The target is a tetratricopeptide repeat protein from Ignavibacteriota.

Target sequence: MKYLLLIITAVILAGCGTKGMESYDAGVKLFQEKKYSECIPEFEKAIQENPDFGEAYMYIGRAYNSLQKYDLSIDAYQKSLGIFKQEKFNAKVENLPDNKKIMQVEEVWLPYSQIQQKIQQGIQLTDIEIQKQEEIIKKLDPK

Starting minibinder: SDEEEEIYEEAMEYLRRRMARLLRQILRLLASSSSSSSSSSRRRRQRRIQELQRQLPRVNEAMQEVFDYYSRRR

In silico complex, binder last:
Amino acid sequence: MKYLLLIITAVILAGCGTKGMESYDAGVKLFQEKKYSECIPEFEKAIQENPDFGEAYMYIGRAYNSLQKYDLSIDAYQKSLGIFKQEKFNAKVENLPDNKKIMQVEEVWLPYSQIQQKIQQGIQLTDIEIQKQEEIIKKLDPK
Amino acid sequence: SDEEEEIYEEAMEYLRRRMARLLRQILRLLASSSSSSSSSSRRRRQRRIQELQRQLPRVNEAMQEVFDYYSRRR
Repeated sequence: MKYLLLIITAVILAGCGTKGMESYDAGVKLFQEKKYSECIPEFEKAIQENPDFGEAYMYIGRAYNSLQKYDLSIDAYQKSLGIFKQEKFNAKVENLPDNKKIMQVEEVWLPYSQIQQKIQQGIQLTDIEIQKQEEIIKKLDPK
Repeated sequence: SDEEEEIYEEAMEYLRRRMARLLRQILRLLASSSSSSSSSSRRRRQRRIQELQRQLPRVNEAMQEVFDYYSRRR
């Protein structure tokens, strides 16, 4: 009785810790093959199984950027950042999230998609909008 | 390792600067189009913007390769 309850609890906890990983791995393989339209449903499936799967959102953002769907890319990157930053805030010392992922999305890929969105609209940009984009580019190259 | 970290940061700095240079060139061409009225001038600027935009995915792909290589080892 006591051991069966412990086994059931361990199985439940192990399942929660690996939710969405199979679909995520399938998505990464498709992404590496540059099958961007095909990888997105796999990452979305991973998110359905694990709604806080920040890396799956990050890959969706990268895939949408490659598909030149910059509004969707921006939305996905913002979601991944929210998840990564929450994990960093809640983490105990030994479980800190990888700061390289936060920096890469926040300082590089999100601004890159934001600027590409404006360039895609670019024939109609105002001087004010161009100045805003130049300040965003400064994050990529502060000099 | 510290050496791998330094190589990663140097590669990513180079790629970020290249990306920024391409984006700056595109934005400056877009700014000049608001002051130009010639149709031939507009066509030349648009072709140049498209040329620069074709280079952006190549820079980003290189950046993704660097990021994925170092992230998968972790």

Nothing here was measured: all structures and binding effects are computational predictions.

## Round 1: positions 16 and 64

The binder received phenylalanine in place of Arg16, a first-helix residue against the target's Val108, and valine in place of Gln64, a second-helix residue that hydrogen-bonded to the target's Arg62 and touched Trp109. The mutant was predicted to bind far less avidly than the starting design, which remained the running best. It could not be placed reliably on the target, leaving the cause unclear.

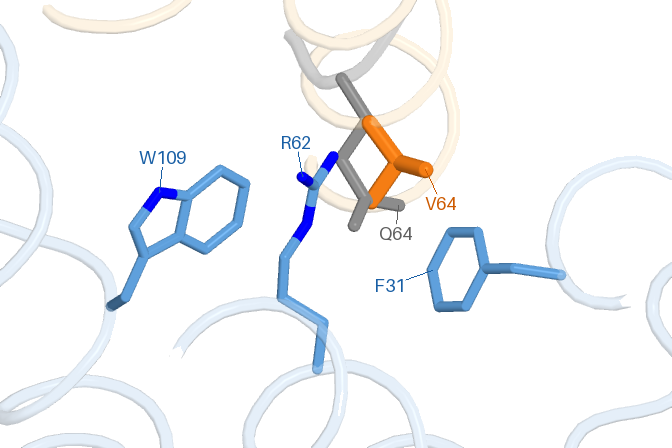
Valine in place of Gln64 near the target's Phe31, Arg62 and Trp109, with the old side chain gray, the new one orange and target residues blue. Here and below, any dashes link polar atoms that lie close in one sampled model; some don't hold up in repeat predictions, and the text doesn't count them.

## Round 2: positions 27 and 56

Aspartate went in place of Leu27, which lay against the target's Gln133, Glu134 and Ile137, and glutamate in place of Leu56, which met its Tyr112. The variant was a drop, with much worse predicted binding. The binder shifted, Asp27 pairing with the target's Lys118 and Glu56 hydrogen-bonding to its Gln116. These polar contacts apparently could not repay the loss of hydrophobic packing.

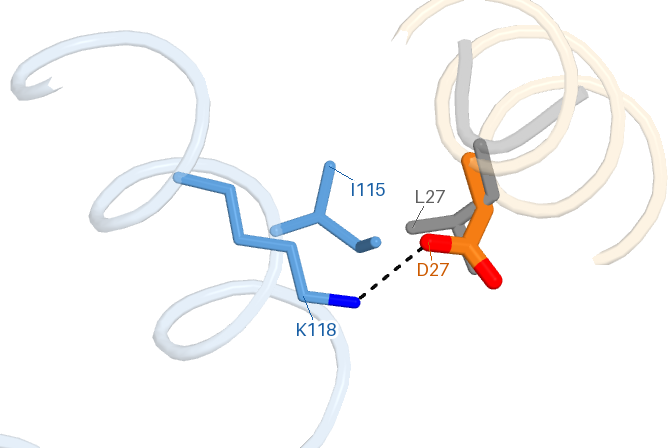
Aspartate in place of Leu27 near the target's Ile115 and Lys118, with the old binder overlaid on the new pose.

## Round 3: positions 31 and 61

The mutations were leucine in place of Ala31, a loop residue touching the target's Ile130, and glutamine in place of Glu61, salt-bridged to its Lys34. With both in place, computed binding stayed about level, and neither was kept. Leu31 still met Ile130, while neutral Gln61 only grazed Lys34 and Tyr36, suggesting that the salt bridge was dispensable.

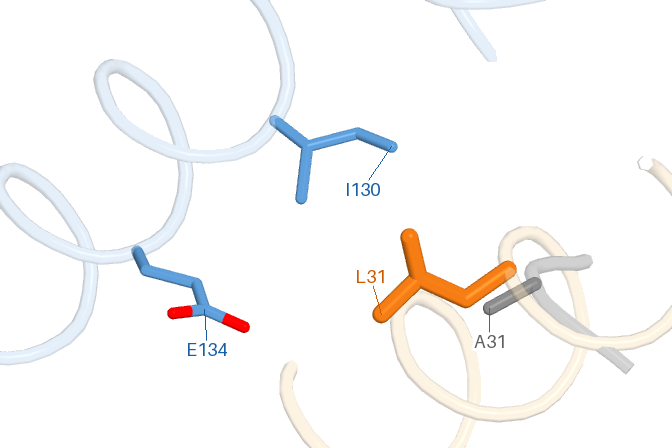
Leucine in place of Ala31 beside the target's Ile130 and Glu134.

## Round 4: positions 9 and 64

Aspartate went in place of Glu9, salt-bridged to the target's Lys100, and methionine in place of Gln64, the partner of its Arg62 and Trp109. Following these mutations, the binder was predicted to bind more strongly and became the running best. Asp9 kept the salt bridge. Met64 gave up the hydrogen bond but added the target's Phe31 to its contacts, and the binder's Met12 reached the target's Gln104. A flexible nonpolar chain may suit this aromatic patch, though neither mutation was tested alone.

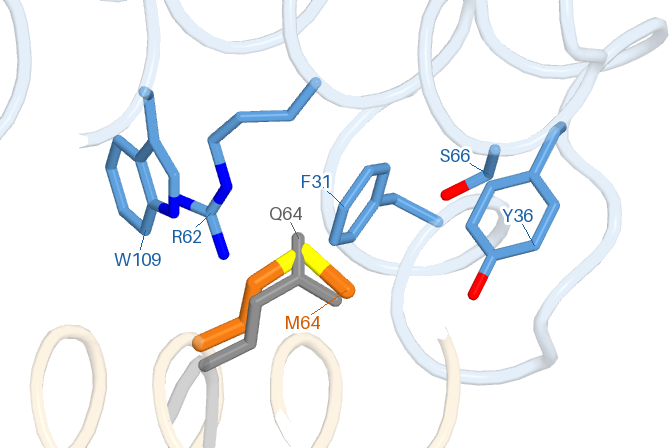
Methionine in place of Gln64 among the target's Phe31, Tyr36, Arg62, Ser66 and Trp109.

## Round 5: positions 53 and 60

The second helix took isoleucine in place of Gln53, which brushed the target's Ile119, and methionine in place of Asn60, which hydrogen-bonded to its Trp109 and touched Tyr112. The mutant was expected to bind far less avidly than the running best and was discarded. Both new side chains packed against those same partners, but the hydrogen bond vanished, and the binder's Met19 and Ile26 lost the target's Tyr112 and Ile119. Extra bulk may have eased the first helix away.

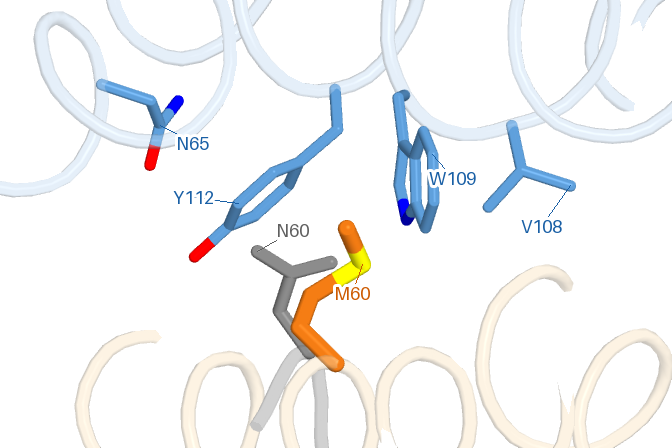
Methionine in place of Asn60 near the target's Asn65, Val108, Trp109 and Tyr112.

## Round 6: positions 5 and 20

Methionine went in place of Glu5, salt-bridged to the target's Lys100, and valine in place of Ala20, which lightly touched its Ile137, Leu140 and Asp141. This variant was a drop, predicted to bind worse. Val20 settled against those neighbours, but Met5 found no lasting partner. The lost charge pair may have outweighed the added packing.

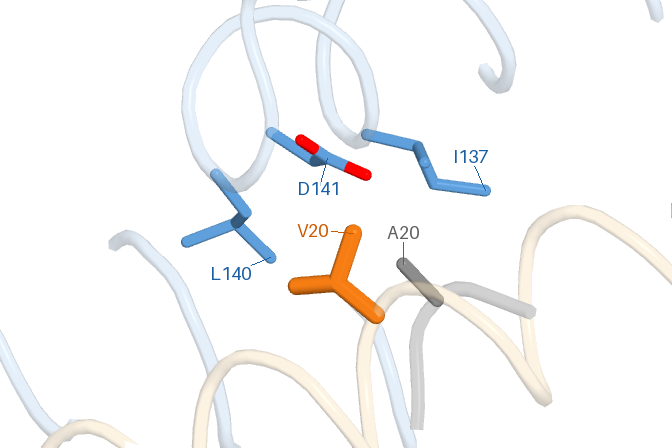
Valine in place of Ala20 beside the target's Ile137, Leu140 and Asp141.

## Round 7: positions 17 and 27

The binder received glutamine in place of Arg17, then salt-bridged to the target's Asp141, and tyrosine in place of Leu27, then against its Gln133. With these in place, predicted binding fell sharply, and both were dropped. Gln17 made no persistent contact, and Tyr27 only skimmed the target's Ile115. As with aspartate earlier, the replacement at 27 seemed unable to occupy leucine's site, although the lost salt bridge could also have mattered.

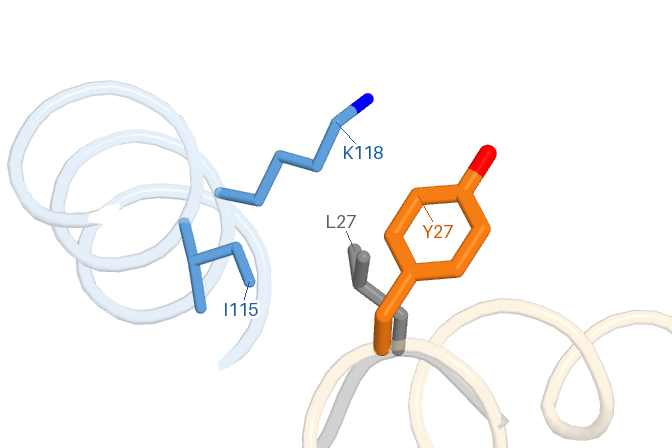
Tyrosine in place of Leu27 near the target's Ile115 and Lys118, with the old binder overlaid on the new pose.

## Round 8: positions 30 and 71

Lysine went in place of Leu30, which touched the target's Ile119, and methionine in place of Ser71, which had no stable partner. Following this pair, modelled binding was stronger, and the variant became the running best.

Lys30 retained Ile119, added the target's Leu125 and hydrogen-bonded to the backbone of its Gly122 and Ile123, while the main chains at Lys30 and Leu125 also bonded. Lysine probably suited this loop because its hydrocarbon stem can pack while its amine reaches backbone carbonyls. Met71 lay against the target's Pro97 and Lys101, and the binder's Arg16 gained bonds to the target's Glu107 and Lys139 backbone. Either mutation, or both, could explain the gain.

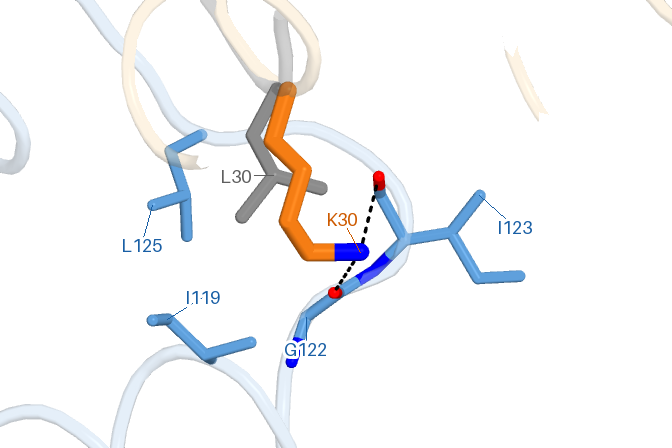
Lysine in place of Leu30 beside the target's Ile119, Gly122, Ile123 and Leu125.

## Round 9: positions 19 and 67

Valine went in place of Met19, which rested on the target's Tyr112, and tyrosine in place of Phe67, which sat among its Met58, Lys101, Gln104 and Trp109. The mutant was predicted to bind far less avidly than the running best and was set aside. It docked differently, with Val19 on the target's Ile137 and Tyr67 hydrogen-bonding to Gln104 and touching Trp109 and Leu140. Valine may have been too short for the original site, or the hydroxyl unwelcome in phenylalanine's pocket.

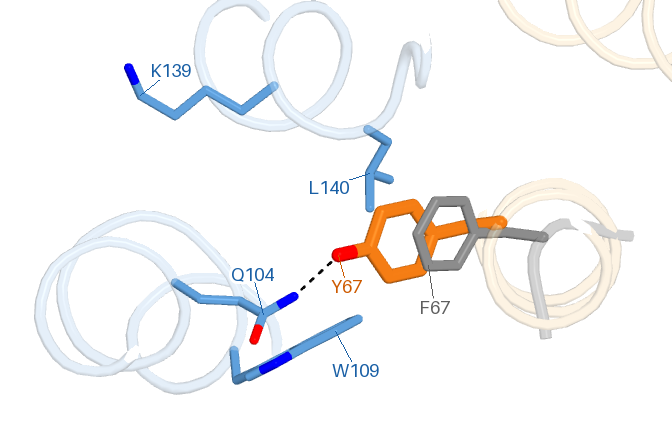
Tyrosine in place of Phe67 near the target's Gln104, Trp109, Lys139 and Leu140, with the old binder overlaid on the new pose.

## Round 10: positions 5 and 16

Phenylalanine went in place of both Glu5 and Arg16. Glu5 had paired with the target's Lys100, and Arg16 with its Glu107 and the backbone of Lys139 and Leu140. The variant was a drop, with far worse computed binding. Phe5 met the target's Leu96, Pro97 and Lys100, and Phe16 its Gln104, Val108 and Leu140. The rings could supply neither salt bridges nor side-chain hydrogen bonds, which probably explained the loss and fitted rounds 1 and 6.

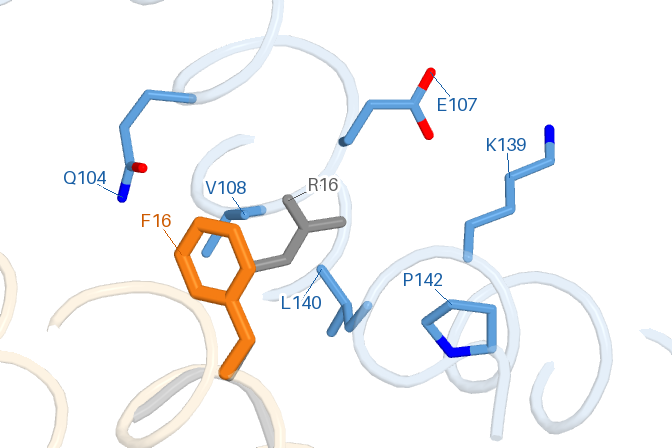
Phenylalanine in place of Arg16 among the target's Gln104, Glu107, Val108, Lys139, Leu140 and Pro142.

## Round 11: positions 10 and 61

Arginine went in place of Glu10, which had no regular target contact, and aspartate in place of Glu61, paired with the target's Lys34. With both in place, predicted binding held about level, so the running best stood. Arg10 also stayed clear of the target and Asp61 kept the salt bridge, leaving little changed at the interface.

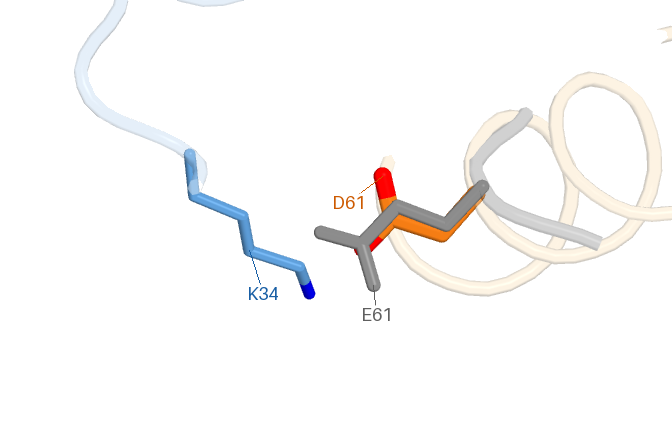
Aspartate in place of Glu61 beside the target's Lys34.

## Round 12: positions 31 and 33

The binder's loop took glycine in place of Ala31, against the target's Ile130, and alanine in place of Ser33, which grazed its Asp127. Following these mutations, it was expected to bind about as strongly as before, and neither was retained. Both new residues made only glancing contact, and hydrogen bonds from the binder's Lys30 and Ser32 to the backbone of the target's Ile123 and Leu125 were lost. This edge of the interface seemed forgiving.

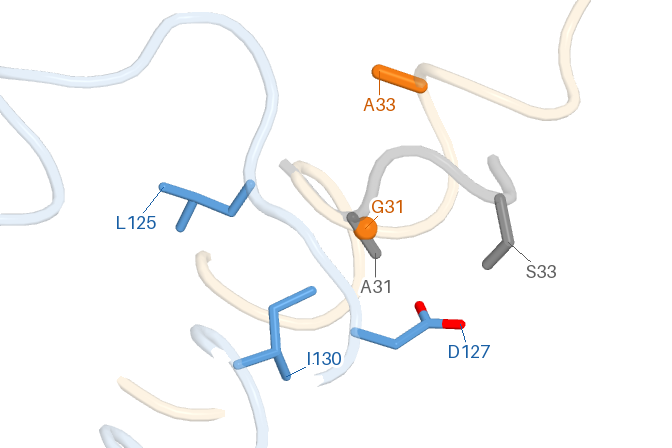
Glycine in place of Ala31 and alanine in place of Ser33 near the target's Leu125, Asp127 and Ile130.

## Round 13: positions 19 and 20

Arginine went in place of Met19, on the target's Tyr112, and glutamine in place of Ala20, against its Asp141. The mutant was predicted to bind far less avidly than the running best and was discarded. No dependable binding arrangement emerged, so it could only be inferred that large polar side chains fitted this largely hydrophobic stretch poorly.

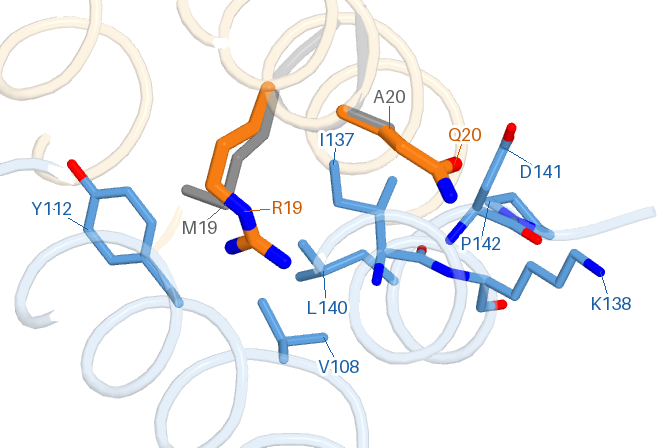
Arginine in place of Met19 and glutamine in place of Ala20, overlaid on the earlier pose near the target's Val108, Tyr112, Ile137, Leu140 and Asp141.

## Round 14: positions 67 and 68

Glutamine went in place of Phe67, from the pocket by the target's Met58 and Trp109, and tyrosine in place of Asp68, which bonded to its Tyr59 and Arg62. The variant was a drop, modelled to bind much worse. The binder sat differently, with Gln67 on the target's Leu67 and Tyr68 unpartnered. Removing an aromatic anchor and its neighbouring salt bridge probably left too little to hold the second helix.

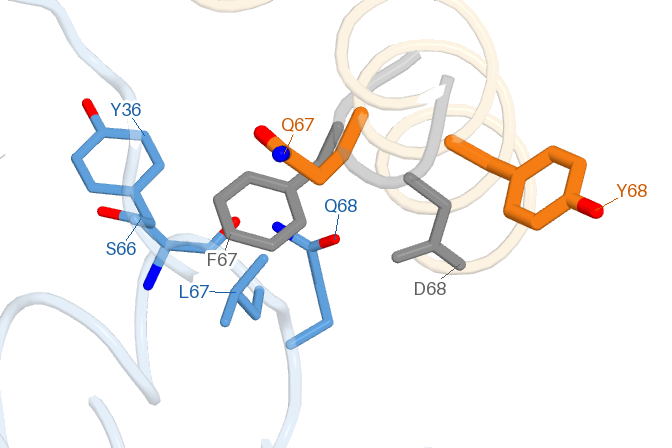
Glutamine in place of Phe67 and tyrosine in place of Asp68 near the target's Tyr36, Ser66, Leu67 and Gln68, with the old binder overlaid on the new pose.

## Round 15: positions 61 and 64

Aspartate again went in place of Glu61, the partner of the target's Lys34, now with serine in place of Met64, which touched its Phe31, Arg62 and Trp109. With these in place, computed binding stayed roughly level, and the running best was unchanged. Asp61 held the salt bridge, while Ser64 only brushed Arg62 and Trp109. Methionine's packing therefore looked unnecessary in this design, a caution against crediting it alone for round 4.

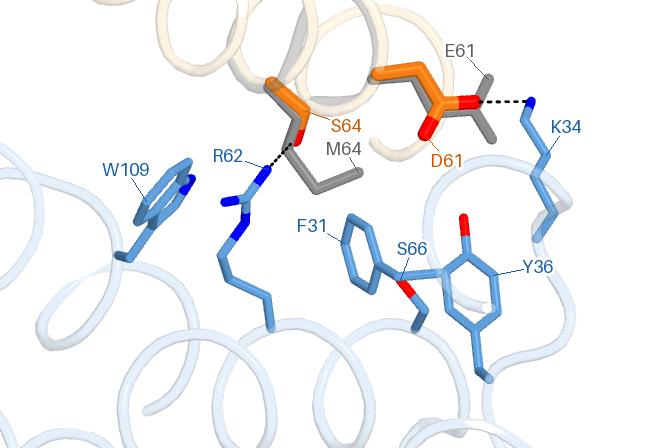
Serine in place of Met64 and aspartate in place of Glu61 near the target's Phe31, Lys34, Tyr36, Arg62, Ser66 and Trp109.

## Round 16: positions 26 and 32

Leucine went in place of Ile26, against the target's Ile119, and histidine in place of Ser32, hydrogen-bonded to the backbone of its Leu125. Following these mutations, predicted binding was about as strong as before, and neither was carried forward. Leu26 preserved the hydrophobic contact, while His32 came away from the target. New hydrogen bonds from the binder's Gln53 and Asn60 to the target's Gln116 and Asn65 may have compensated.

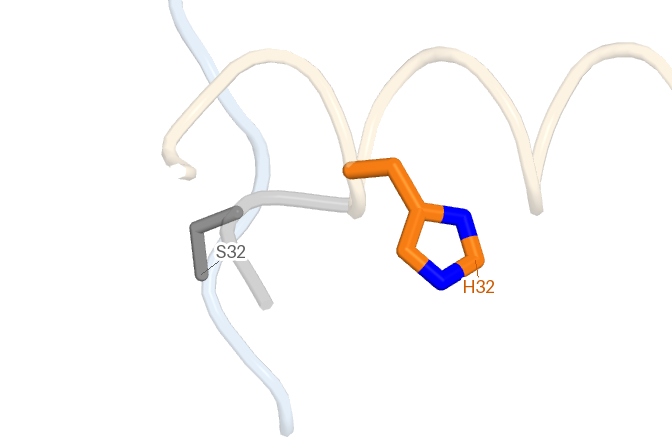
Histidine in place of Ser32, with the old binder overlaid on the new pose and no target residue near enough to draw.

## Round 17: positions 9 and 19

Glutamate went in place of Asp9, salt-bridged to the target's Lys100, and lysine in place of Met19, on its Tyr112. The mutant was expected to bind far less avidly than the running best and was rejected. It could not be positioned with confidence. Glutamate had formed the same salt bridge in the starting design, so a charge at the hydrophobic position 19 was the likelier cause.

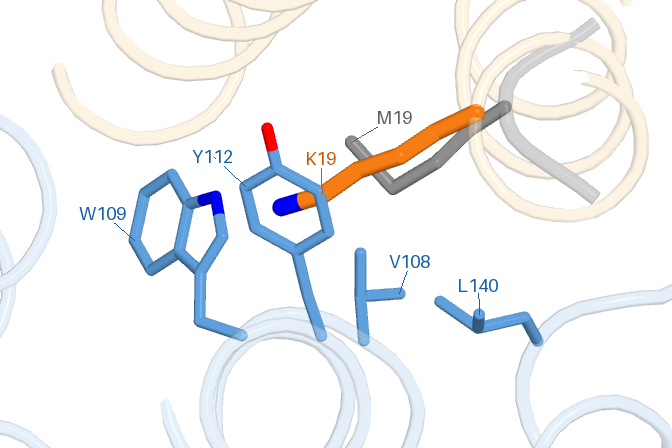
Lysine in place of Met19, overlaid on the earlier pose near the target's Val108, Trp109, Tyr112 and Leu140.

## The design and the target's preferences

The best design overall came from round 8. It carried Asp9, Lys30, Met64 and Met71 and was predicted to bind far better than the start.

Final sequence: SDEEEEIYDEAMEYLRRRMARLLRQILRLKASSSSSSSSSSRRRRQRRIQELQRQLPRVNEAMMEVFDYYMRRR

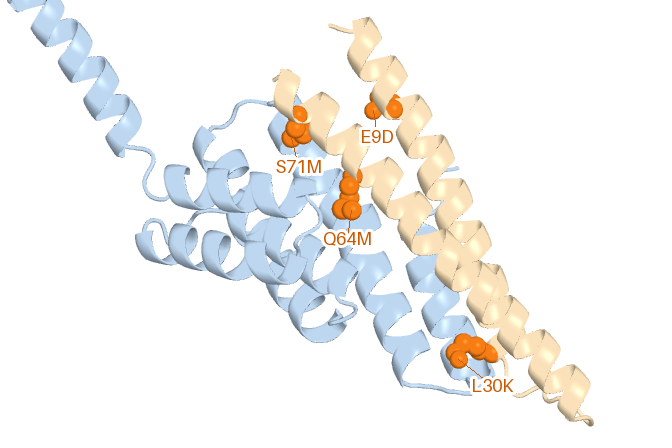
The final complex, with the target pale blue, the binder pale orange and side chains that differ from the start as orange spheres.

Because mutations came in pairs, preferences at single positions remained inferences. The predictions favored a hydrophobic core: the binder's Met19 on the target's Tyr112, Leu27 by its Ile119, Ile130 and Gln133, and Phe67 among its Met58, Lys101, Gln104 and Trp109. Every variant altering one of these fared far worse. The binder's Leu23 and Leu56 also lined this core, and either isoleucine or leucine served at 26.

Around the core, the predictions favored matched polar groups: acids at binder positions 5 and 9 for the target's Lys100, Arg16 for its Glu107 and nearby backbone, Asn60 for its Trp109, and Asp68 for its Tyr59 and Arg62. Lys30 against the target's loop and Met71 against its Pro97 were favored together. Binder positions 10, 31 to 33 and 61 tolerated change, and 64 accepted methionine or serine. The predictions disfavored charges in the core and nonpolar replacements for the binder's Glu5, Arg16 or Asn60, even when these made new contacts.